Tuning a nanobody against a secreted Nonomuraea protein

The target was a secreted protein from the bacterium Nonomuraea, and the sequence used may be just one domain of it.

Target sequence: MQTTWRRIQAGAAAVGAAAAITFGVPAEAQAAVGWLHFSGHDSVLDPPKGCHRMWAPEMTVVNNTDATVSFYGDVECFTNATAIIHSGKQGPVRKLTQSYLVWR

The site combined strand residues (Ser70, Tyr72 and Thr82 to Ile84) with loop residues, among them Phe23, Thr68, the stretch from Cys77 to Ala81, His86, Trp103 and Arg104. It offered a mix of aromatic rings, small polar groups and backbone.

The binder was a 115-residue nanobody, numbered here straight along its chain rather than by an antibody scheme.

Starting nanobody: QVQLVESGGALVQPGGSLRLSCAASGFTISNADPRWYRQAPGKEREWVAGMLSLEGFISYEDSVKGRFTISRDDARNTVYLQMNSLKPEDTAVYYCNVGTGKTYWGQGTQVTVSS

The predicted pose of the binder on its target:
């Protein structure tokens, strides 16, 4: 019998993917340094390397990080990149973006 | 249809070298973004190396940078991963992808680095 009947927080913190991150690699060594700006969306400070989800039909990107960033129409960075914005550069991303990849 | 066949995996001693191949059929890789992944037992598949054909940009996961080199041969429709200075931590099944989505994985090729 469940003995705890309490209000459950619907917080997104229940994302089970966090368990996979605990395999022991220091996360800080795995992030770019600097600001990534998207027109019409929140900016990201020190974005972790790897694939990130977003939704943007079109935007301008300002890459003030030390990493190259590429943009994708799928949600997992698994197709061919539709745009590339190198470190210190800015430019348009003219196709729907559903994910972006932060490189080294 | 589209098929990807990885090969070249073997058992090697630490410090050894291997060259993996990824032969594609039913798909032309010249405009693709080739990528290598690996999966150790009990772990998730992780990205190792990638190439963006749009500008010829190449990048590597930190633990393999300087030791691994991704390349391709468009005439043979094949992607390569040259792996040098192999370590026990590189033990995994290696997979390629050529920007064709998650539904186009091969069987992988086993690399085992053991003294």
């Amino acid at each position: 019998m469940q003995t705890t009947w309490r209000r459950i927080q619907a917080g997104a913190a229940a994302v089970g993917a966090a368990a996979a991150i605990t395999f022991g690699v220091p996360a800080e060594a795995q992030a770019a340094v600097g600001w990534l700006h998207f027109s019409g969306h929140d900016s990201v400070l020190d974005p972790p390397k790897g694939c990130h989800r977003m939704w943007a039909p079109e935007m301008t990107v300002v890459n003030n990080t030390d990493a190259t960033v590429s943009f994708y129409g799928d949600v997992e960075c698994f197709t061919n990149a539709t745009a590339i914005i190198h470190s210190g550069k800015q430019g348009p991303v003219r196709k729907l973006t559903q994910s972006y990849l932060v490189w080294r | 249809q589209v098929q990807l066949v990885e090969s070249g995996g073997a058992l090697v001693q630490p410090g050894g070298s291997l060259r993996l191949s990824c032969a594609a059929s039913g798909f032309t890789i010249s405009n693709a973004d080739p990528r290598w992944y690996r999966q150790a037992p009990g772990k998730e598949r992780e990205w190792v190396a990638g190439m963006l054909s749009l500008e010829g940009f190449i990048s590597y996961e930190d633990s393999v940078k300087g030791r691994f080199t991704i390349s391709r041969d468009d005439a043979r429709n094949t992607v390569y991963l040259q792996m040098n200075s192999l370590k026990p931590e590189d033990t995994a099944v290696y997979y390629c992808n050529v920007g064709t989505g998650k539904t186009y994985w091969g069987q992988g090729t086993q690399v085992t680095v053991s003294s």

Every structure and outcome below was computed, and none was measured. Each mutant was compared with its parent, the best design up to that point. The first parent was the starting nanobody, which the model could not place on the target with confidence.

The first mutant had asparagine in place of Asp33 in the binder's CDR1 loop and valine in place of Gly50 in CDR2. Predicted binding was reduced. One mutation removed a charge and the other added bulk, but neither design had a reliable pose to show which mattered.

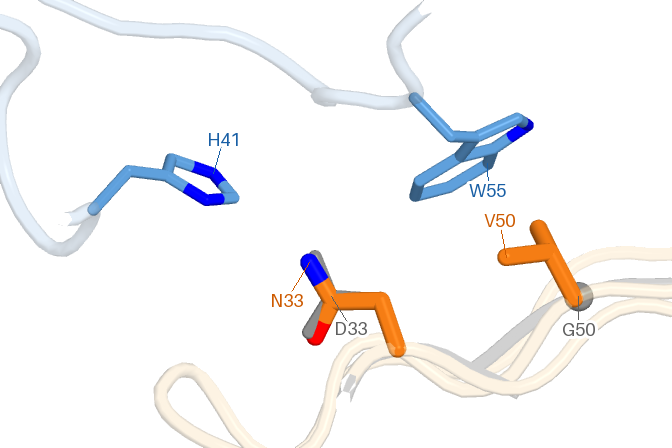
Asparagine in place of Asp33 and valine in place of Gly50 near target His41 and Trp55, with the parent laid onto the mutant's pose, old side chains gray, new ones orange and target residues blue. Each close-up shows one of several predicted models, with close polar atoms joined by dashes; the text goes by what most predictions agree on, which may be fewer bonds.

Lysine in place of Phe57 in CDR2, together with threonine in place of Gly99 in CDR3, reduced predicted binding. The pair traded an aromatic ring for a flexible positive charge and put a branch where there had been no side chain. The pose stayed uncertain, and the two effects could not be separated.

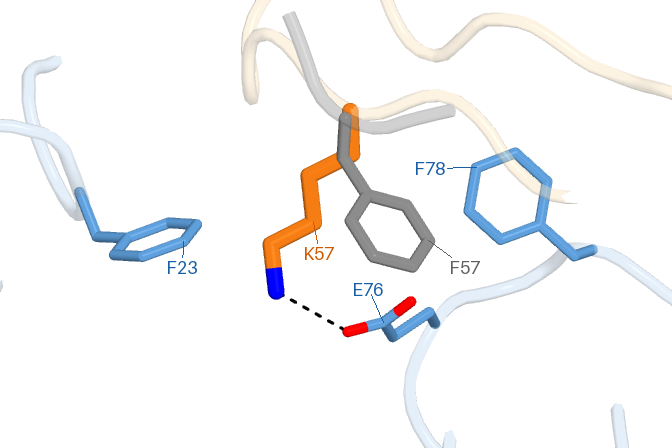
Lysine in place of Phe57 with target Phe23, Glu76 and Phe78, the parent laid onto the mutant's pose.

With arginine in place of the binder's Gly50, predicted binding was reduced. This was a big step up in size and charge, though there were no dependable contacts to explain the result.

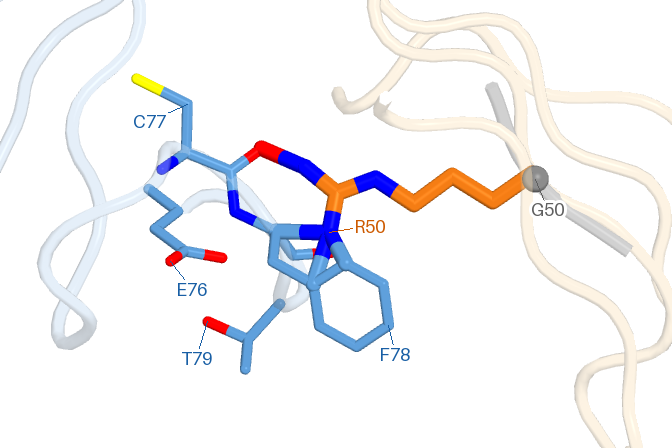
Arginine in place of Gly50 with target Glu76 to Thr79, the parent laid onto the mutant's pose.

Leucine in place of Arg35 in CDR1 lowered predicted binding. Leucine lacks arginine's charge and side-chain hydrogen-bond donors, but without a settled pose the loss could not be tied to any target residue.

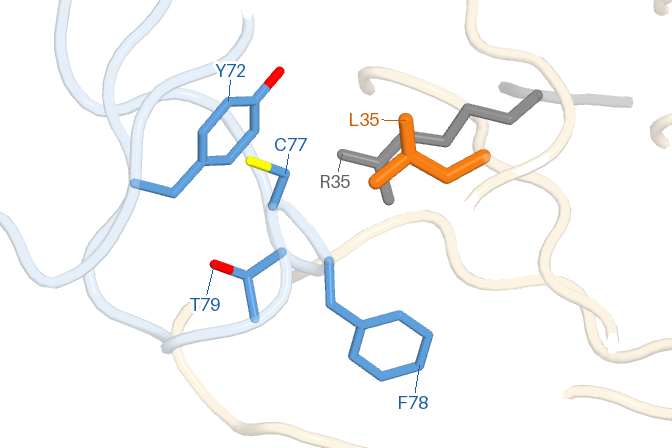
Leucine in place of Arg35 with target Tyr72, Cys77, Phe78 and Thr79.

Threonine in place of Ala32, also in CDR1, reduced predicted binding. The added hydroxyl and methyl groups left the placement unresolved and the cause unclear.

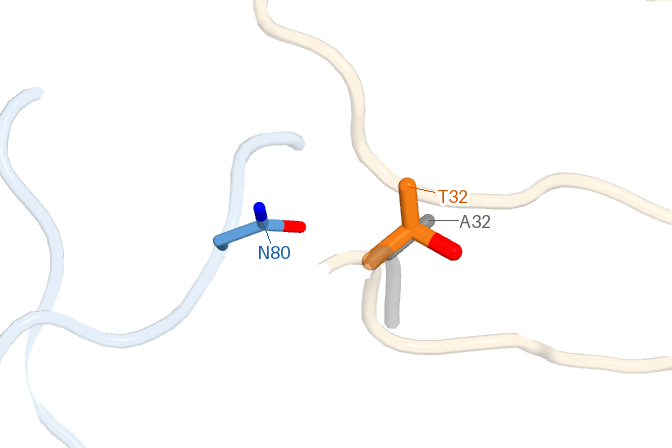
Threonine in place of Ala32 with target Asn80.

Predicted binding fell with lysine in place of the binder's Gly99. The long, charged side chain gave no trustworthy pose to interpret, and the starting nanobody remained the parent.

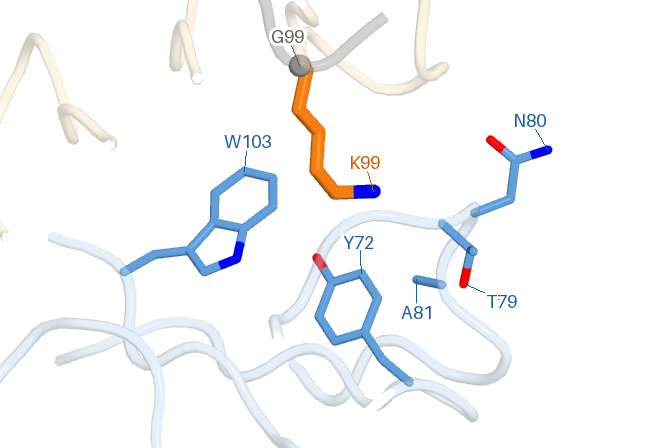
Lysine in place of Gly99 with target Tyr72, Thr79 to Ala81 and Trp103, the parent laid onto the mutant's pose.

Aspartate in place of Glu55 in CDR2 greatly improved predicted binding. The nanobody now had a confident pose, in which Asp55 packed against the target's Ile84 and hydrogen-bonded to its His86. Aspartate keeps glutamate's negative charge but is one methylene shorter, so the benefit probably came from holding the carboxylate closer to the loop. This mutant became the parent.

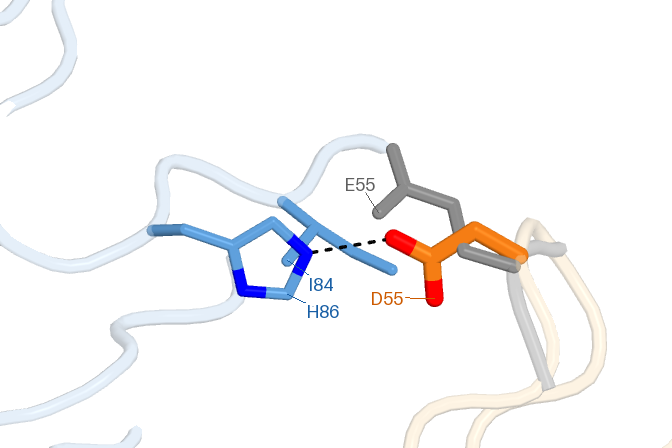
Aspartate in place of Glu55 with target Ile84 and His86.

Valine in place of the binder's Arg35 sharply reduced predicted binding. In the parent, the arginine lay against the target's Phe78 and hydrogen-bonded to the backbone of Cys77, Phe78 and Thr79. Arginine's guanidinium group is well suited to donating hydrogen bonds to a run of backbone carbonyls. Valine has neither the reach nor the donors, which may be why the pose became uncertain.

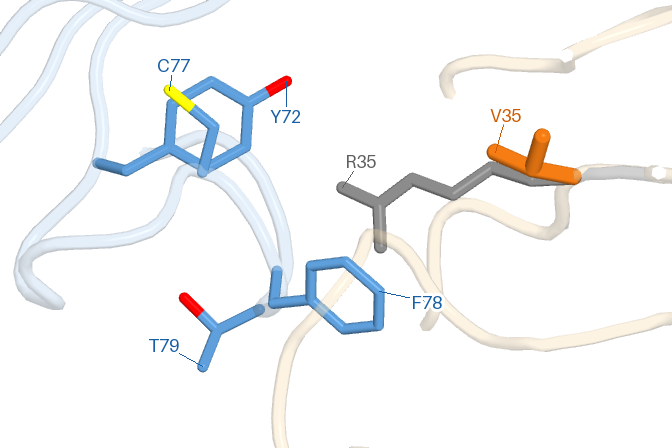
Valine in place of Arg35 with target Tyr72 and Cys77 to Thr79, the mutant laid onto the parent's pose.

A mutant with histidine in place of Asp33 and glutamine in place of Val98 in CDR3 showed greatly reduced predicted binding. Asp33 had packed on the target's Asn80, bonded to it through its own backbone, and hydrogen-bonded to the backbone of Ala81. Val98 had only grazed Asn80. The mutant had no reliable pose, and although Asp33 had more contact to lose, either mutation could have been responsible.

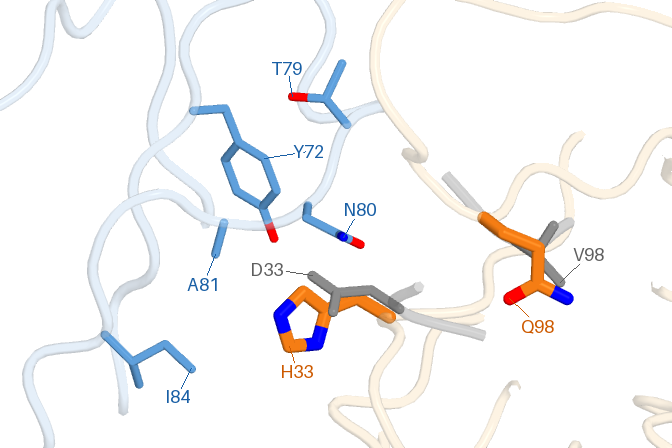
Histidine in place of Asp33 and glutamine in place of Val98 with target Tyr72, Thr79 to Ala81 and Ile84.

Pairing lysine in place of Arg35 with tyrosine in place of Leu52 in CDR2 also reduced predicted binding greatly. The model could no longer place the binder with confidence. Lysine kept the positive charge but lacked the broad, flat group with which arginine could span the target's backbone. Leu52 had packed against the target's Ile84 and Trp103, where tyrosine may have been too bulky. Neither explanation was tested alone.

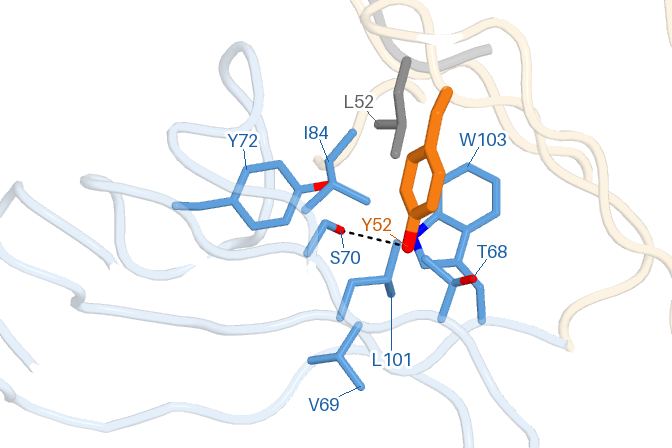
Tyrosine in place of Leu52 with target residues including Ser70, Tyr72, Ile84 and Trp103.

With serine in place of the binder's Asp33, predicted binding dropped steeply. The pose became unreliable, and this time the mutation stood alone. Serine is polar but shorter and uncharged, so it was probably a poor substitute for a carboxylate accepting a hydrogen bond from the backbone of the target's Ala81.

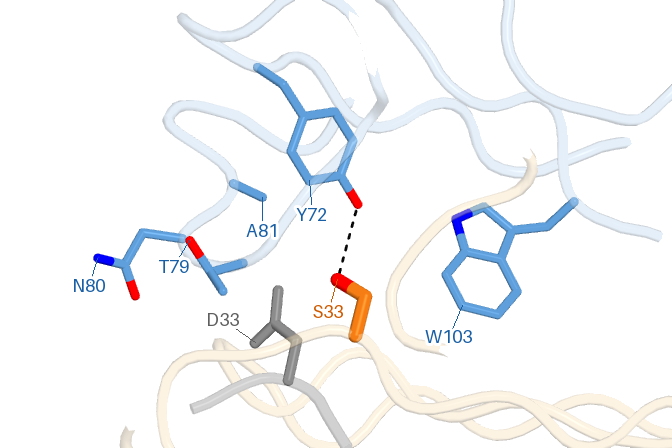
Serine in place of Asp33 with target Tyr72, Thr79 to Ala81 and Trp103.

Threonine in place of the binder's Gly99 greatly reduced predicted binding. The glycine had just brushed the target's Phe78, Thr79 and Asn80, and the mutant had no dependable pose. A side chain that branches right next to the backbone may have been too wide for that gap.

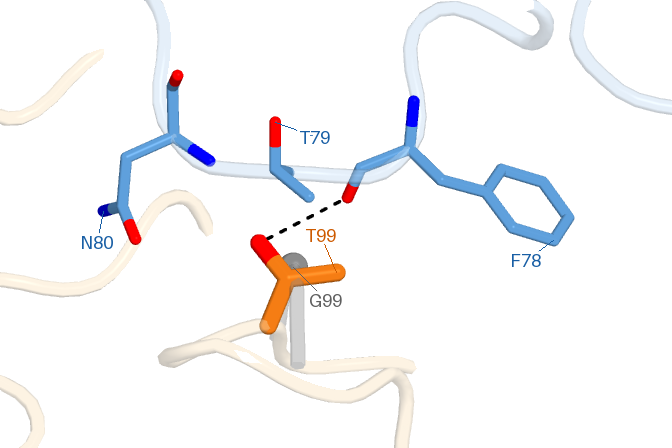
Threonine in place of Gly99 with target Phe78, Thr79 and Asn80.

Alanine in place of Gly99 improved predicted binding. Glycine's glancing contact became packing against the target's Thr79 and Asn80, suggesting that the gap had room for a methyl group. Nearby hydrogen bonds rearranged. In CDR3, Gly101 gained a backbone bond to the target's Asn80, and Thr103 gained a bond to the backbone of Phe78. In CDR1, Asn31 and Asp33 lost their backbone bonds to Asn80, and Arg35 lost its bond to Cys77. Ala99 was carried forward alongside Asp55.

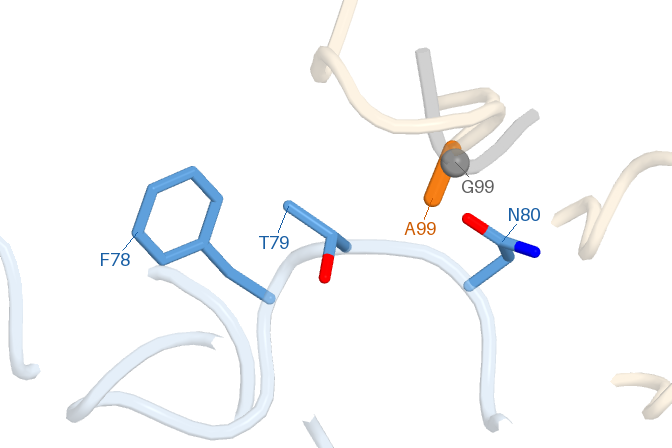
Alanine in place of Gly99 with target Phe78, Thr79 and Asn80.

Putting glutamate back in place of the binder's Asp55 greatly reduced predicted binding. Glutamate still packed on the target's Ile84 and hydrogen-bonded to His86, and it now packed on His86 too. The losses lay elsewhere: the binder's Leu54 left the target's Thr82, Phe57 left His86, and Asp62 lost a salt bridge to Arg104. The longer side chain seemed to keep its own contacts at its neighbors' expense.

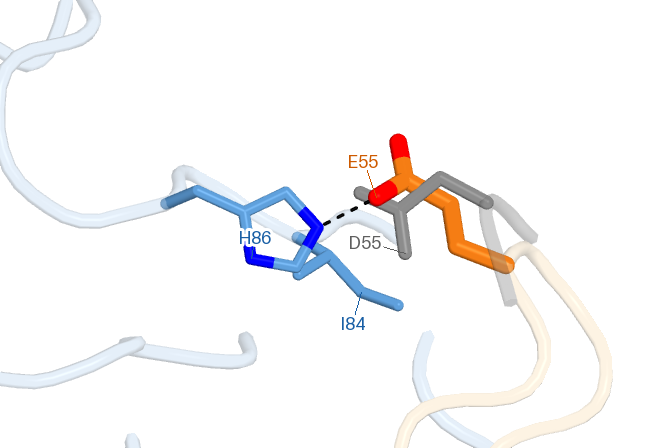
Glutamate in place of Asp55 with target Ile84 and His86.

Serine in place of Gly101 and serine in place of Thr103, both in CDR3, together improved predicted binding. Ser101 gave up glycine's backbone bond to the target's Asn80 and only skimmed Thr79 and Asn80. Ser103, like the threonine before it, packed on Phe78 and bonded to its backbone, so threonine's methyl appeared unnecessary for those contacts. Meanwhile the binder's Asn31 regained its bond to Asn80, and Arg35 its bond to Cys77. The pair may have let CDR1 seat better, though neither serine could be credited alone. Both joined the parent.

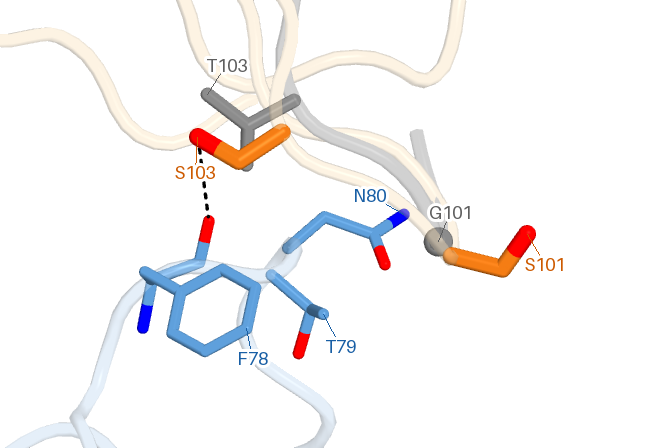
Serines in place of Gly101 and Thr103 with target Phe78, Thr79 and Asn80.

Predicted binding was reduced by alanine in place of the binder's Arg35. Where arginine had gripped the target's backbone from Cys77 to Thr79, alanine made no lasting contact. The pose shifted, the binder's Trp47 came away from the target's Phe23, and Ser103 lost its bond to Phe78. The arginine apparently helped position the whole nanobody.

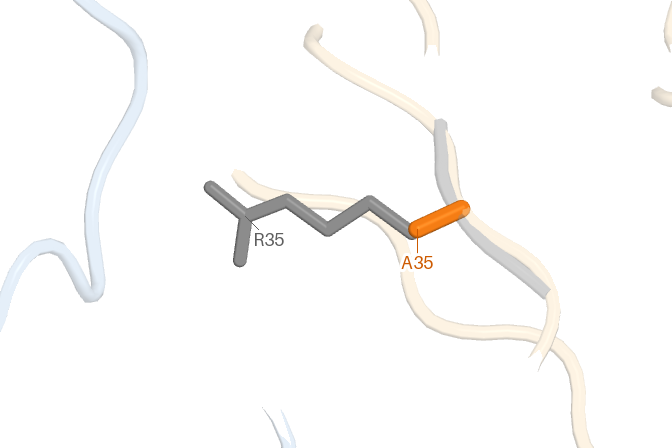
Alanine in place of Arg35, with the parent laid onto the mutant's pose and no target residue close enough to draw.

Threonine in place of the binder's Ala99 led to a large reduction in predicted binding. Locally it did more than alanine, keeping the packing on the target's Thr79 while adding packing on Phe78 and a bond to the Thr79 backbone. However, Arg35 lost its bonds to Phe78 and Thr79, and Ser103 lost its bond to Phe78. As with the earlier threonines and lysine here, the side chain was probably too large.

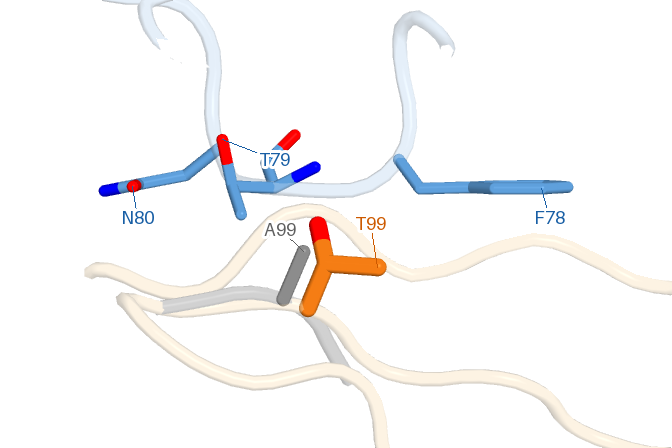
Threonine in place of Ala99 with target Phe78, Thr79 and Asn80.

Phenylalanine in place of Leu54 in CDR2 strongly reduced predicted binding. Leucine had lain along the target's Ala81, Thr82, Ala83 and Ile84, whereas phenylalanine packed only on Ile84, and the neighboring Asp55 lost its own packing there. Both side chains are hydrophobic, so the likely problem was shape, with the rigid ring following the strand less closely.

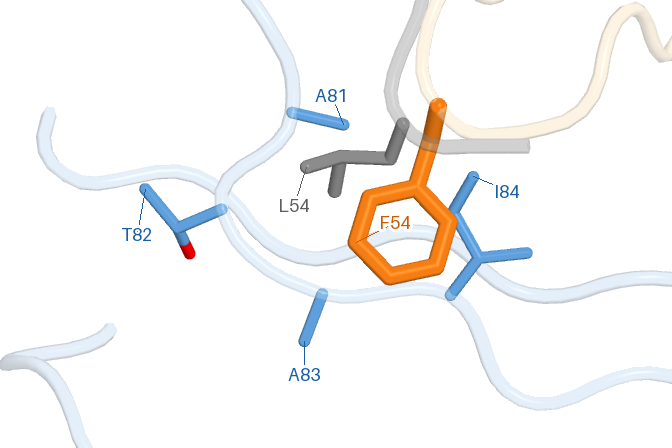
Phenylalanine in place of Leu54 with target Ala81 to Ile84.

Histidine in place of the binder's Asp33, this time on its own, greatly reduced predicted binding. Aspartate had packed on the target's Asn80 and bonded to the Ala81 backbone, while the mutant could not be placed reliably. Taken with the serine and asparagine mutants, this suggested that the position favored a compact carboxylate over other polar groups.

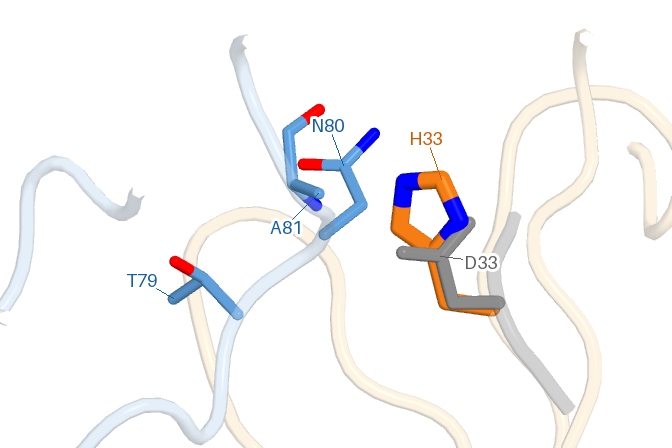
Histidine in place of Asp33 with target Thr79 to Ala81, the mutant laid onto the parent's pose.

The best design overall carried aspartate in place of Glu55, alanine in place of Gly99, and serines in place of Gly101 and Thr103. Its predicted binding was greatly improved over the start, and its modelled interface was confident.

Final nanobody: QVQLVESGGALVQPGGSLRLSCAASGFTISNADPRWYRQAPGKEREWVAGMLSLDGFISYEDSVKGRFTISRDDARNTVYLQMNSLKPEDTAVYYCNVATSKSYWGQGTQVTVSS

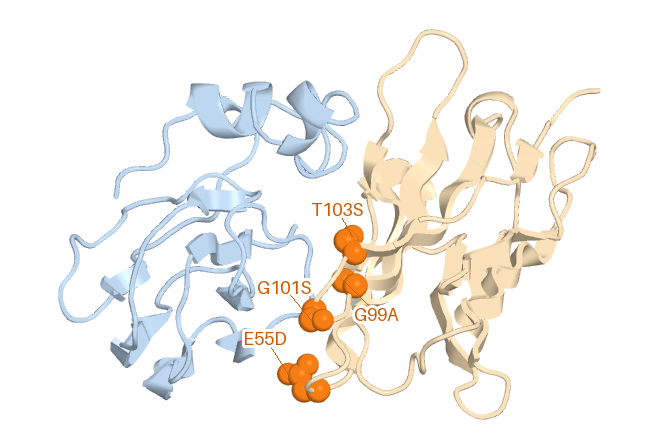
The whole final complex, with the target pale blue, the binder pale orange and the side chains that differ from the start as orange spheres.

Along the target's loop from Cys77 to Ala81, the predictions favored hydrogen-bond partners for the backbone: a long arginine donor at binder position 35, an aspartate acceptor at 33 and a small hydroxyl side chain at 103. The backbones of the binder's Asn31 and Thr100 bonded to the target's Asn80, and alanine was the best fit tried at position 99, against Thr79.

On the rest of the site, they favored leucine at binder position 54 along the target's Ala81 to Ile84, and a short acid at 55 beside Ile84 and His86. The binder's Trp47, Leu52, Phe57 and Ser59 packed around the target's Trp103, with Trp47 also reaching Phe23 and Arg104, and Ser59 bonding to the Arg104 backbone. That mostly hydrophobic patch was less well tested, since none of those residues was mutated alone.

The predictions argued against replacing Arg35 or Asp33, lengthening the acid at 55, putting phenylalanine at 54, or going larger than alanine at 99. Where a larger side chain added contacts of its own, it cost its neighbors theirs, and the models preferred the smaller one.